Interviewer: The target is a bacterial Hpt domain-containing protein: MQLPDDPVLRELLPEFLQTWQHDAVRILEAAQSHNEAELYRLGHTLKGTCLQFGLTELAELGIQLMECARTRAWDEVASLYEQILSGFRAVEQLLRNSAEKH

The starting nanobody, numbered sequentially along its chain, is: EVQLVESGGGLVQPGGSLRLSCAASGYDSGVRATGWYRQAPGKGREFVAAILRDGRLKYADSVKGRFTISRDNSKNTVYLQMNSLRAEDTAVYYCAAVLRPRGFLWYWGQGTQVTVSS

Backbone model:
Amino acid sequence: MQLPDDPVLRELLPEFLQTWQHDAVRILEAAQSHNEAELYRLGHTLKGTCLQFGLTELAELGIQLMECARTRAWDEVASLYEQILSGFRAVEQLLRNSAEKH
Amino acid sequence: EVQLVESGGGLVQPGGSLRLSCAASGYDSGVRATGWYRQAPGKGREFVAAILRDGRLKYADSVKGRFTISRDNSKNTVYLQMNSLRAEDTAVYYCAAVLRPRGFLWYWGQGTQVTVSS
């Protein structure tokens, strides 16, 4: 897991992380309500935006959410949710460490 | 719908100047940054310059002191003034914008060619 080198992405990363930390619970809500369209949408958004920020491990989790939606594998979503939260916390820690260097 | 249209590219001799324009439409909400990237043949796309919503400016080290980014909000247009151009500045220049709604989506223009040659 690495921070992006792009200065624009680095400036926007804190707000991006905060937005997902607030909204990630929608992943569990979609699974609990068996809302496959919403779960797919959330996975697709996670994949696309994380790729733009260079967060490839998190983007892979987005792909797995999309597969859960397609296969209606509702019981697998809670584990993916926890991995997504853990991934965002790791990126947040890297960003915090980078800011303390200067 | 969001559209970014670049203009101002062309052929110029080393040491010359060009001014690129990026006219934007369809994005009233949530723009966090607008900037310029470039891609030379056989190379990846690289950051050139950006202006953030709060007005802070960012430049790649290779263009500092030669390029100036500016914004005219009344025209929804961002400019890149390129002075003291060098052969290594030859590339397709892309305008890009980042919007906050729903995960910070990025939008790209089609590009404008800048060629610096004797």
């Amino acid at each position: 897991m690495q921070l992006p080198d792009d200065p624009v992405l680095r400036e926007l990363l804190p707000e991006f992380l905060q937005t997902w930390q607030h909204d990630a619970v929608r992943i569990l809500e979609a699974a609990q309500s068996h809302n496959e369209a919403e779960l797919y949408r959330l996975g697709h958004t996670l994949k696309g935006t994380c790729l733009q920020f260079g967060l490839t491990e998190l983007a892979e989790l987005g792909i797995q959410l999309m597969e859960c939606a397609r296969t209606r594998a509702w019981d697998e979503v809670a584990s993916l949710y926890e991995q997504i939260l853990s991934g965002f916390r790791a990126v947040e820690q890297l960003l915090r460490n980078s800011a303390e260097k200067h | 719908e969001v559209q970014l249209v670049e203009s101002g590219g062309g052929l110029v001799q080393p040491g010359g100047s060009l001014r690129l324009s990026c006219a934007a439409s369809g994005y009233d909400s949530g723009v966090r940054a607008t900037g310029w990237y470039r891609q030379a043949p056989g190379k990846g796309r690289e950051f050139v310059a950006a202006i953030l919503r709060d007005g802070r400016l960012k430049y790649a080290d290779s263009v500092k002191g030669r390029f100036t980014i500016s914004r005219d909000n009344s025209k929804n247009t961002v400019y890149l003034q390129m002075n003291s151009l060098r052969a290594e500045d030859t590339a397709v220049y892309y305008c890009a914008a980042v919007l906050r709604p729903r995960g910070f989506l990025w939008y790209w223009g089609q590009g404008t060619q800048v060629t610096v040659s004797s």

Designer: All structures and binding changes here are computed predictions, not laboratory measurements.

Interviewer: The first round is F104W. What does that do?

Designer: In the binder's CDR3, F104 rests against target E15 and F16. The substitution comes out far ahead in the prediction and becomes the parent sequence. Tryptophan keeps both contacts and reaches target L12, T49 and F53, although binder W106 leaves target Q52. The larger ring probably fills this mostly hydrophobic patch better.

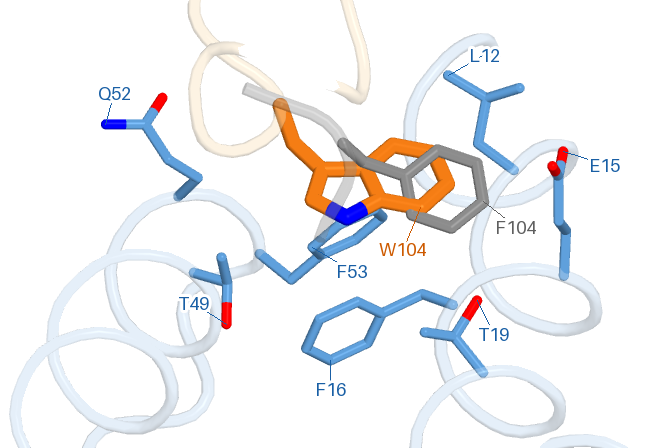
F104W near target L12, E15, F16, T19, T49, Q52 and F53, with the old side chain gray, the new one orange and target residues blue. These views use one predicted model apiece and draw its polar contacts as dashes; the description keeps to bonds found in a majority of the models.

Interviewer: What about R56N+V98E+R100L+L105I?

Designer: Binder R56, in CDR2, forms a salt bridge with target E11. In CDR3, V98 touches target L12, R100 pairs with E15 and hydrogen-bonds to T19, and L105 meets Q52. The set is expected to reduce affinity sharply and is dropped. Both salt bridges go, I105 only grazes Q52, and E98 puts a charge against hydrophobic L12. Any of these could contribute.

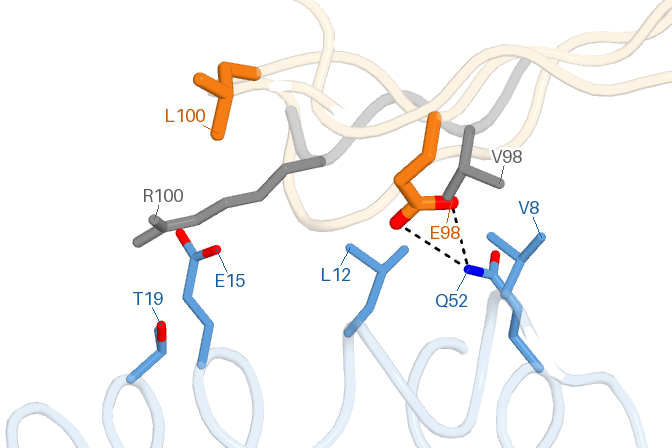
V98E+R100L, with target V8, L12, E15, T19 and Q52.

Interviewer: How does R32F+L52I+W104Q+W106Y fare?

Designer: Binder R32, in CDR1, touches target L12 and pairs with E15, while L52, in CDR2, meets E11. W104 fills its patch, and W106 lies against target D6, V8 and L9. This variant comes out behind in the prediction. The binder shifts, with F32 on target V8, E11 and L12 and Y106 hydrogen-bonded to D6. Q104 gives up the hydrophobic patch, a plausible cost.

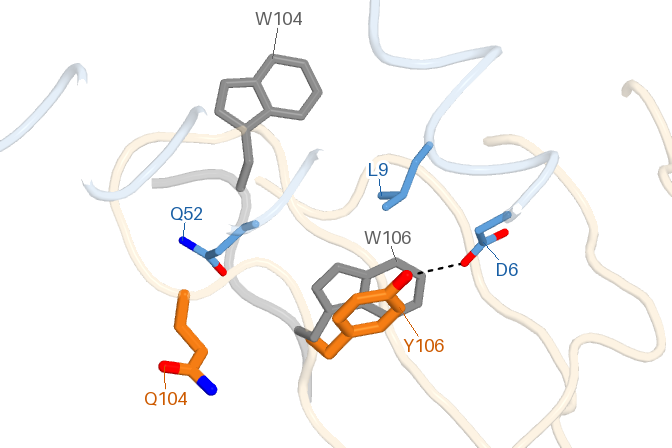
W104Q+W106Y near target D6, L9 and Q52, with the old binder laid onto the new pose.

Interviewer: And W106I alone?

Designer: Replacing the ring that covers target D6, V8 and L9 is expected to reduce affinity greatly, so the parent sequence stays. Isoleucine only brushes target L9 and Q52, and seems too small to cover that surface in this setting.

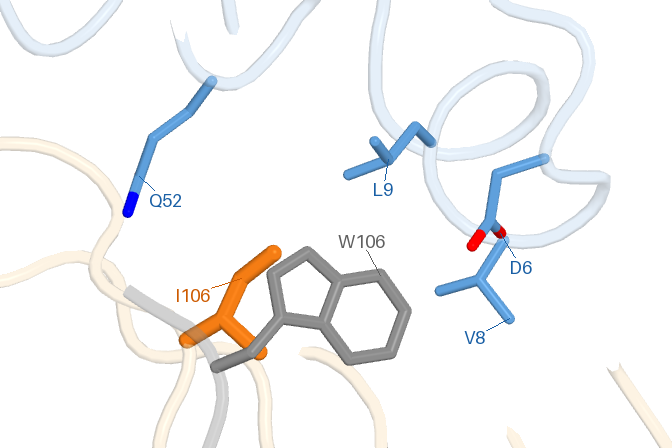
W106I, with target D6, V8, L9 and Q52.

Interviewer: What happens with R100Y+W106I?

Designer: Binder R100 engages target E15 and T19, and W106 covers D6, V8 and L9. The pair falls behind in the prediction and is set aside. Y100 hardly reaches E15, while I106 settles against target L9 and Q52. The loss is smaller than with W106I alone, so tyrosine may help the loop accommodate isoleucine.

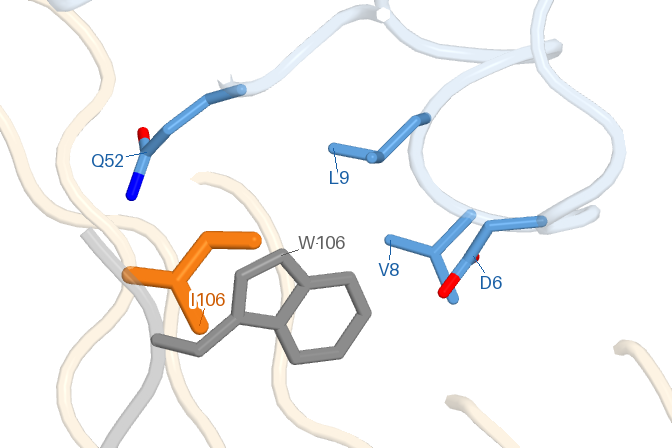
The W106I part of the pair, beside target D6, V8, L9 and Q52.

Interviewer: Where does L52F+R56K+R100Y+G103T land?

Designer: Binder L52 and R56 both contact target E11, R100 holds E15 and T19, and G103 in CDR3 skims T49 and Q52. The combination comes out ahead in the prediction and is the new parent sequence. F52 spans target V8, E11 and L12, and K56 keeps the salt bridge, while Y100 and T103 make little contact. Elsewhere, binder W104 gains a backbone hydrogen bond to target Q52, K58 reaches P7, and L105 meets T49. These gains may outweigh the lost R100 contacts, but no substitution can be credited alone.

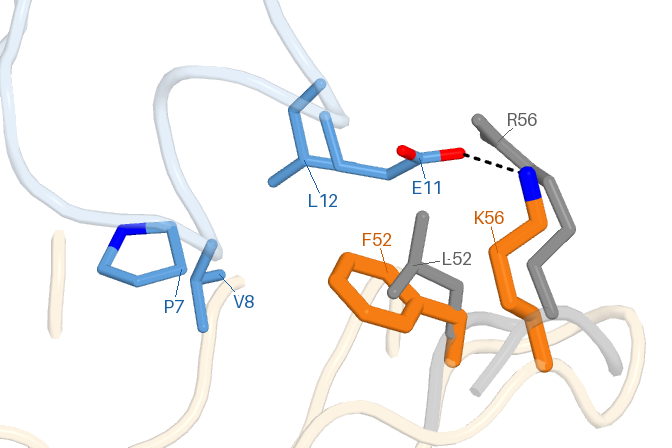
L52F+R56K, with target P7, V8, E11 and L12.

Interviewer: What does D28T+V31I+W106I do?

Designer: Binder D28 and V31, in CDR1, have no lasting contact with the target. W106 now touches target V8, L9 and Q52, with a backbone hydrogen bond to Q52. The prediction puts this variant behind. The CDR1 positions remain unengaged, and I106 keeps only its packing against Q52. Binder W104 also loses its bond to Q52, so a looser CDR3 may be responsible.

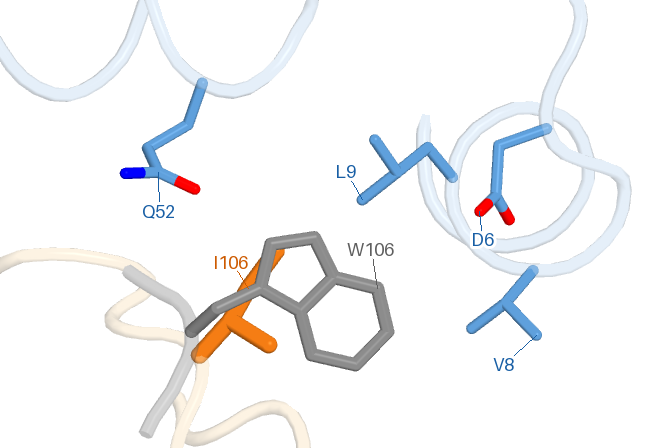
W106I beside target D6, V8, L9 and Q52.

Interviewer: And G30A+W106I?

Designer: Binder G30, in CDR1, has no stable partner, and W106 again starts on target V8, L9 and Q52. This pair is expected to reduce affinity, leaving the parent sequence unchanged. A30 adds no contact. I106 retains L9, Q52 and the backbone bond but loses V8, while binder W104 and L105 let go of Q52. That thinner coverage is a possible cause.

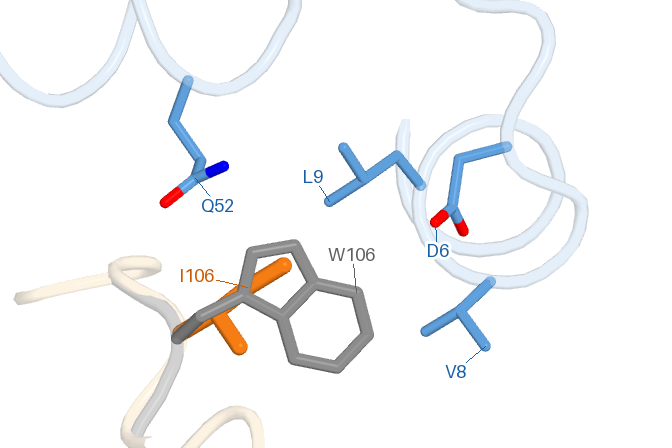
W106I, shown with target D6, V8, L9 and Q52.

Interviewer: How about K58L+P101H+W106I?

Designer: Binder K58, in CDR2, touches target P7 and forms a salt bridge with E11. P101 in CDR3 has no consistent contact, and W106 sits as before. This set comes out ahead in the prediction, and all three substitutions carry forward. L58 keeps only P7, I106 only Q52, and H101 stays unengaged. However, binder Y100 now leans on target T19, W104 hydrogen-bonds to T19, and R32 lies against E15. The loop may be resettling toward that helix. Evidently the outcome with W106I depends on what accompanies it.

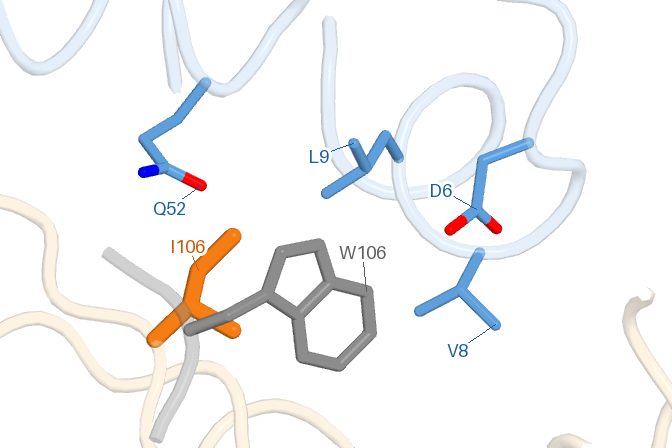
W106I near target D6, V8, L9 and Q52.

Interviewer: What follows from R32N?

Designer: Binder R32 lies along target L12 and E15, forming a salt bridge with the latter. A large reduction in affinity is expected, so arginine stays. Asparagine keeps only L12, and binder Y100 and W104 both lose target T19. The short, neutral side chain cannot pair with E15 as arginine does, which suggests that this bridge also steadies neighboring contacts.

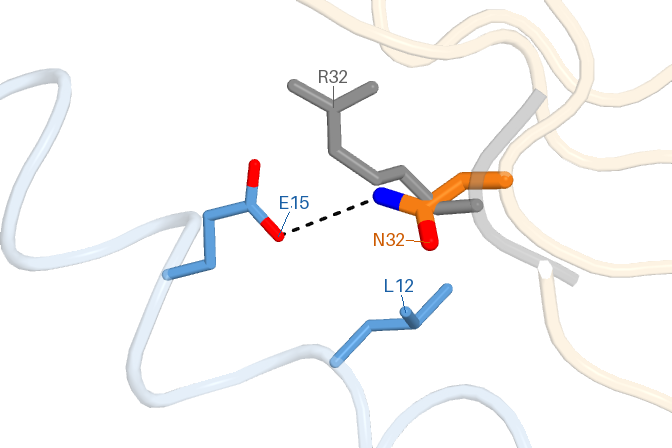
R32N, with target L12 and E15.

Interviewer: What about L99V+L105G?

Designer: Neither CDR3 leucine holds a persistent contact at this stage. The pair is expected to enhance affinity and joins the parent sequence. V99 still has no partner, and G105 just grazes target Q52, so the contacts do not explain the gain. Glycine might let the loop bend more easily.

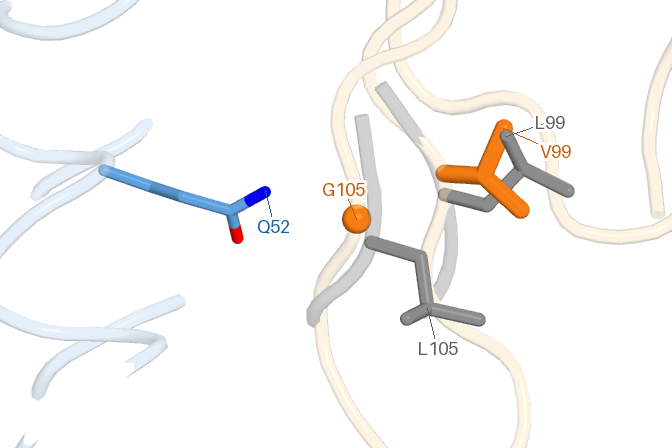
L99V+L105G, with target Q52.

Interviewer: What happens on reverting with F52L?

Designer: Binder F52 covers target V8, E11 and L12. The reversion comes out about level in the prediction, and the parent sequence keeps phenylalanine. L52 touches only E11, but binder L58 picks up target V8 and E11, perhaps compensating for the missing ring.

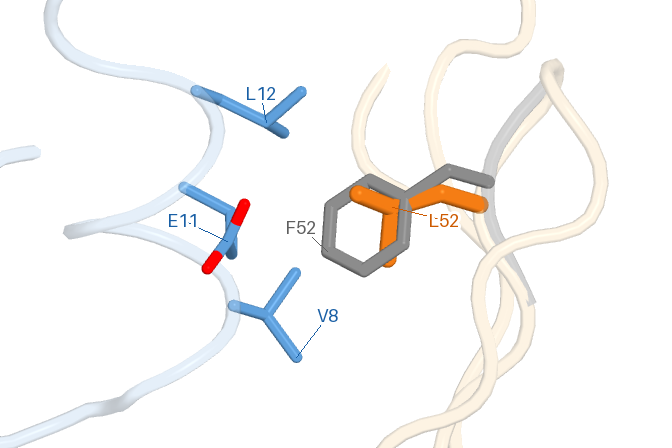
F52L, with target V8, E11 and L12.

Interviewer: How does R53S+T103G+I106V compare?

Designer: Binder R53, in CDR2, has no regular contact, T103 skims target T45 and T49, and I106 rests on L9 and Q52. The variant lands far behind in the prediction and is discarded. S53 and G103 are unengaged, and the shorter V106 loses L9. Binder W104 also loses target F53, so reduced hydrophobic packing may be part of the cost.

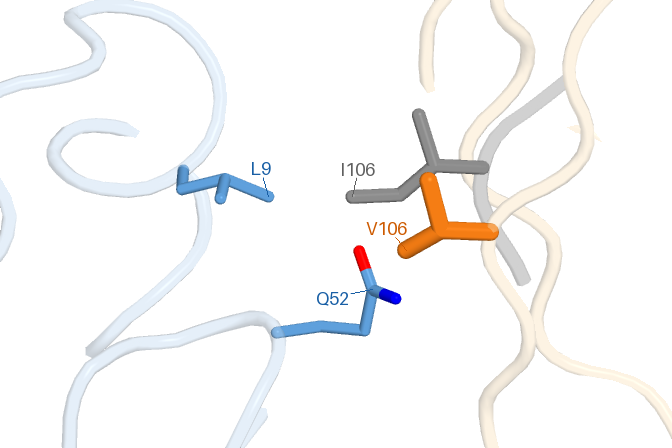
I106V, with target L9 and Q52.

Interviewer: And Y100H+I106L?

Designer: Binder Y100 leans on target T19, and I106 on L9 and Q52. These substitutions are expected to reduce affinity substantially, and neither is kept. H100 still meets T19, but L106 retains only Q52. Leucine's different branching may suit L9 poorly, though the round does not separate that from the histidine's effect.

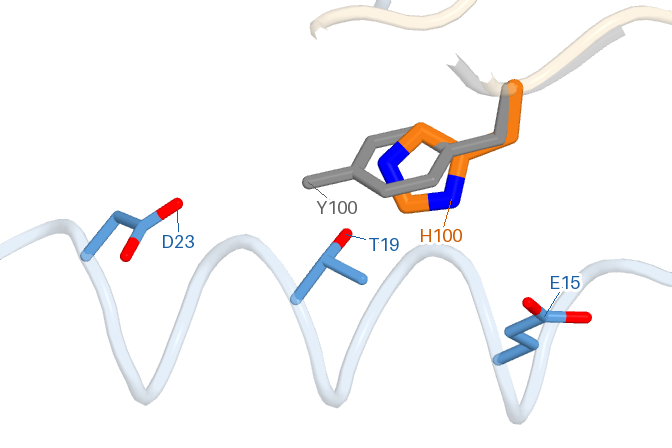
Y100H, with target E15, T19 and D23.

Interviewer: What does A50K+F52W+K56G+Y100F give?

Designer: In the binder's CDR2, A50 lightly touches target V8, F52 covers V8, E11 and L12, and K56 pairs with E11. Y100 meets target T19. This comes out far behind the parent sequence in the prediction. The variant cannot be placed reliably on the target, so its contacts are unknown. Crowding near V8 and removal of the charge facing E11 are only possibilities.

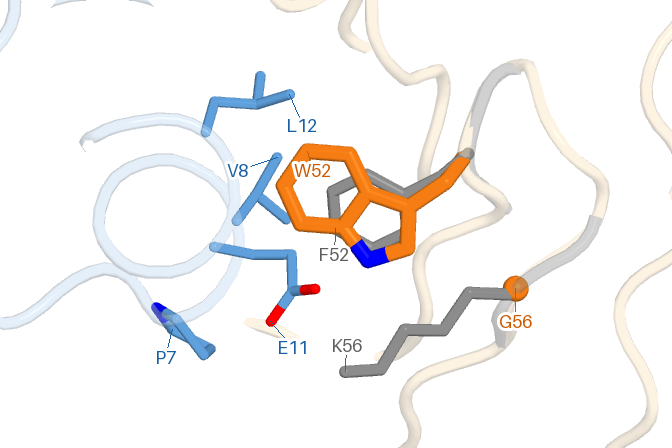
F52W+K56G near target P7, V8, E11 and L12, with the variant laid onto the earlier design's pose.

Interviewer: How does V98M+Y100R fare?

Designer: Binder V98 sits against target L12, and Y100 against T19. The prediction places this pair far behind, so it is dropped. M98 adds target V8 and R100 forms a salt bridge with E15, but position 100 leaves T19, and binder W104 trades target T49 for L12. The contacts do not clearly explain so large a loss, though the longer side chains may disturb how W104 sits.

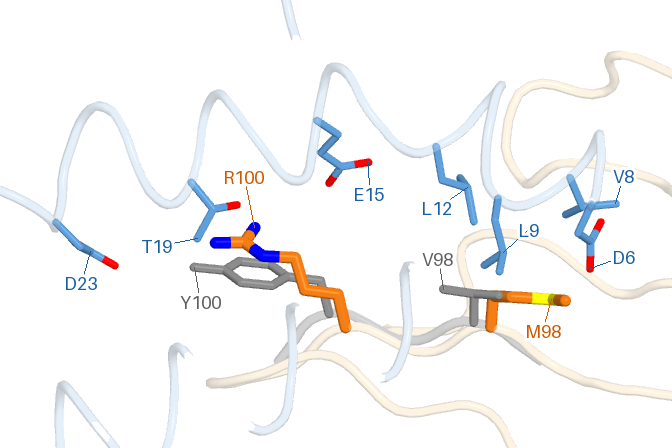
V98M+Y100R, with target D6, V8, L9, L12, E15, T19 and D23.

Interviewer: Which design is best overall?

Designer: It carries L52F+R56K+K58L+L99V+R100Y+P101H+G103T+F104W+L105G+W106I and comes out far ahead of the start, with a confidently predicted interface. Its sequence is: EVQLVESGGGLVQPGGSLRLSCAASGYDSGVRATGWYRQAPGKGREFVAAIFRDGKLLYADSVKGRFTISRDNSKNTVYLQMNSLRAEDTAVYYCAAVVYHRTWGIYWGQGTQVTVSS

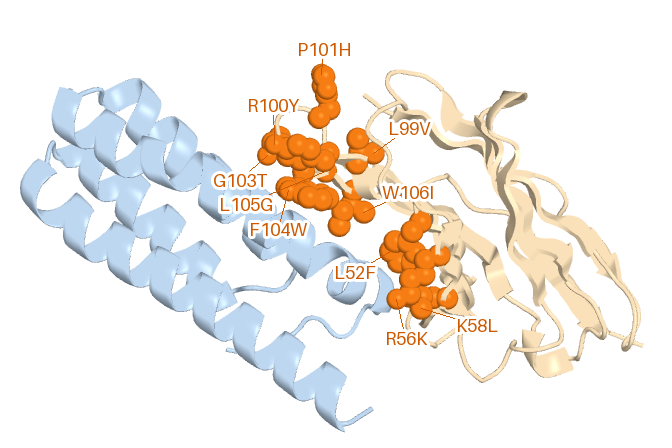
The whole final complex, with the target pale blue, the binder pale orange and side chains that differ from the start as orange spheres.

Interviewer: What does this target want from a binder?

Designer: The predictions favor hydrophobic packing on its helices, with positive charges facing its glutamates. The clearest preferences, each isolated by a single substitution, are tryptophan at binder 104, against target E15, F16, T49 and F53 and bonded to T19, and arginine at binder 32, paired with E15.

Around these, the favored design has lysine at 56 for target E11, tyrosine at 100 on T19, a compact valine at 98 on L12, and a hydrophobic residue at 52, where phenylalanine and leucine do about equally well. Binder L58 covers target P7, while framework Y37 hydrogen-bonds to D6 and F47 covers P7 and V8, though those framework positions are never varied. Binder 106 suits a hydrophobic side chain reaching target L9 and Q52, with isoleucine coming out ahead only when introduced alongside K58L+P101H.

The predictions argue against a short, neutral residue at 32. Less certainly, since the evidence comes from combined substitutions, they disfavor removing the charge at 56, a polar replacement at 104, charged or longer residues at 98, and valine or leucine at 106.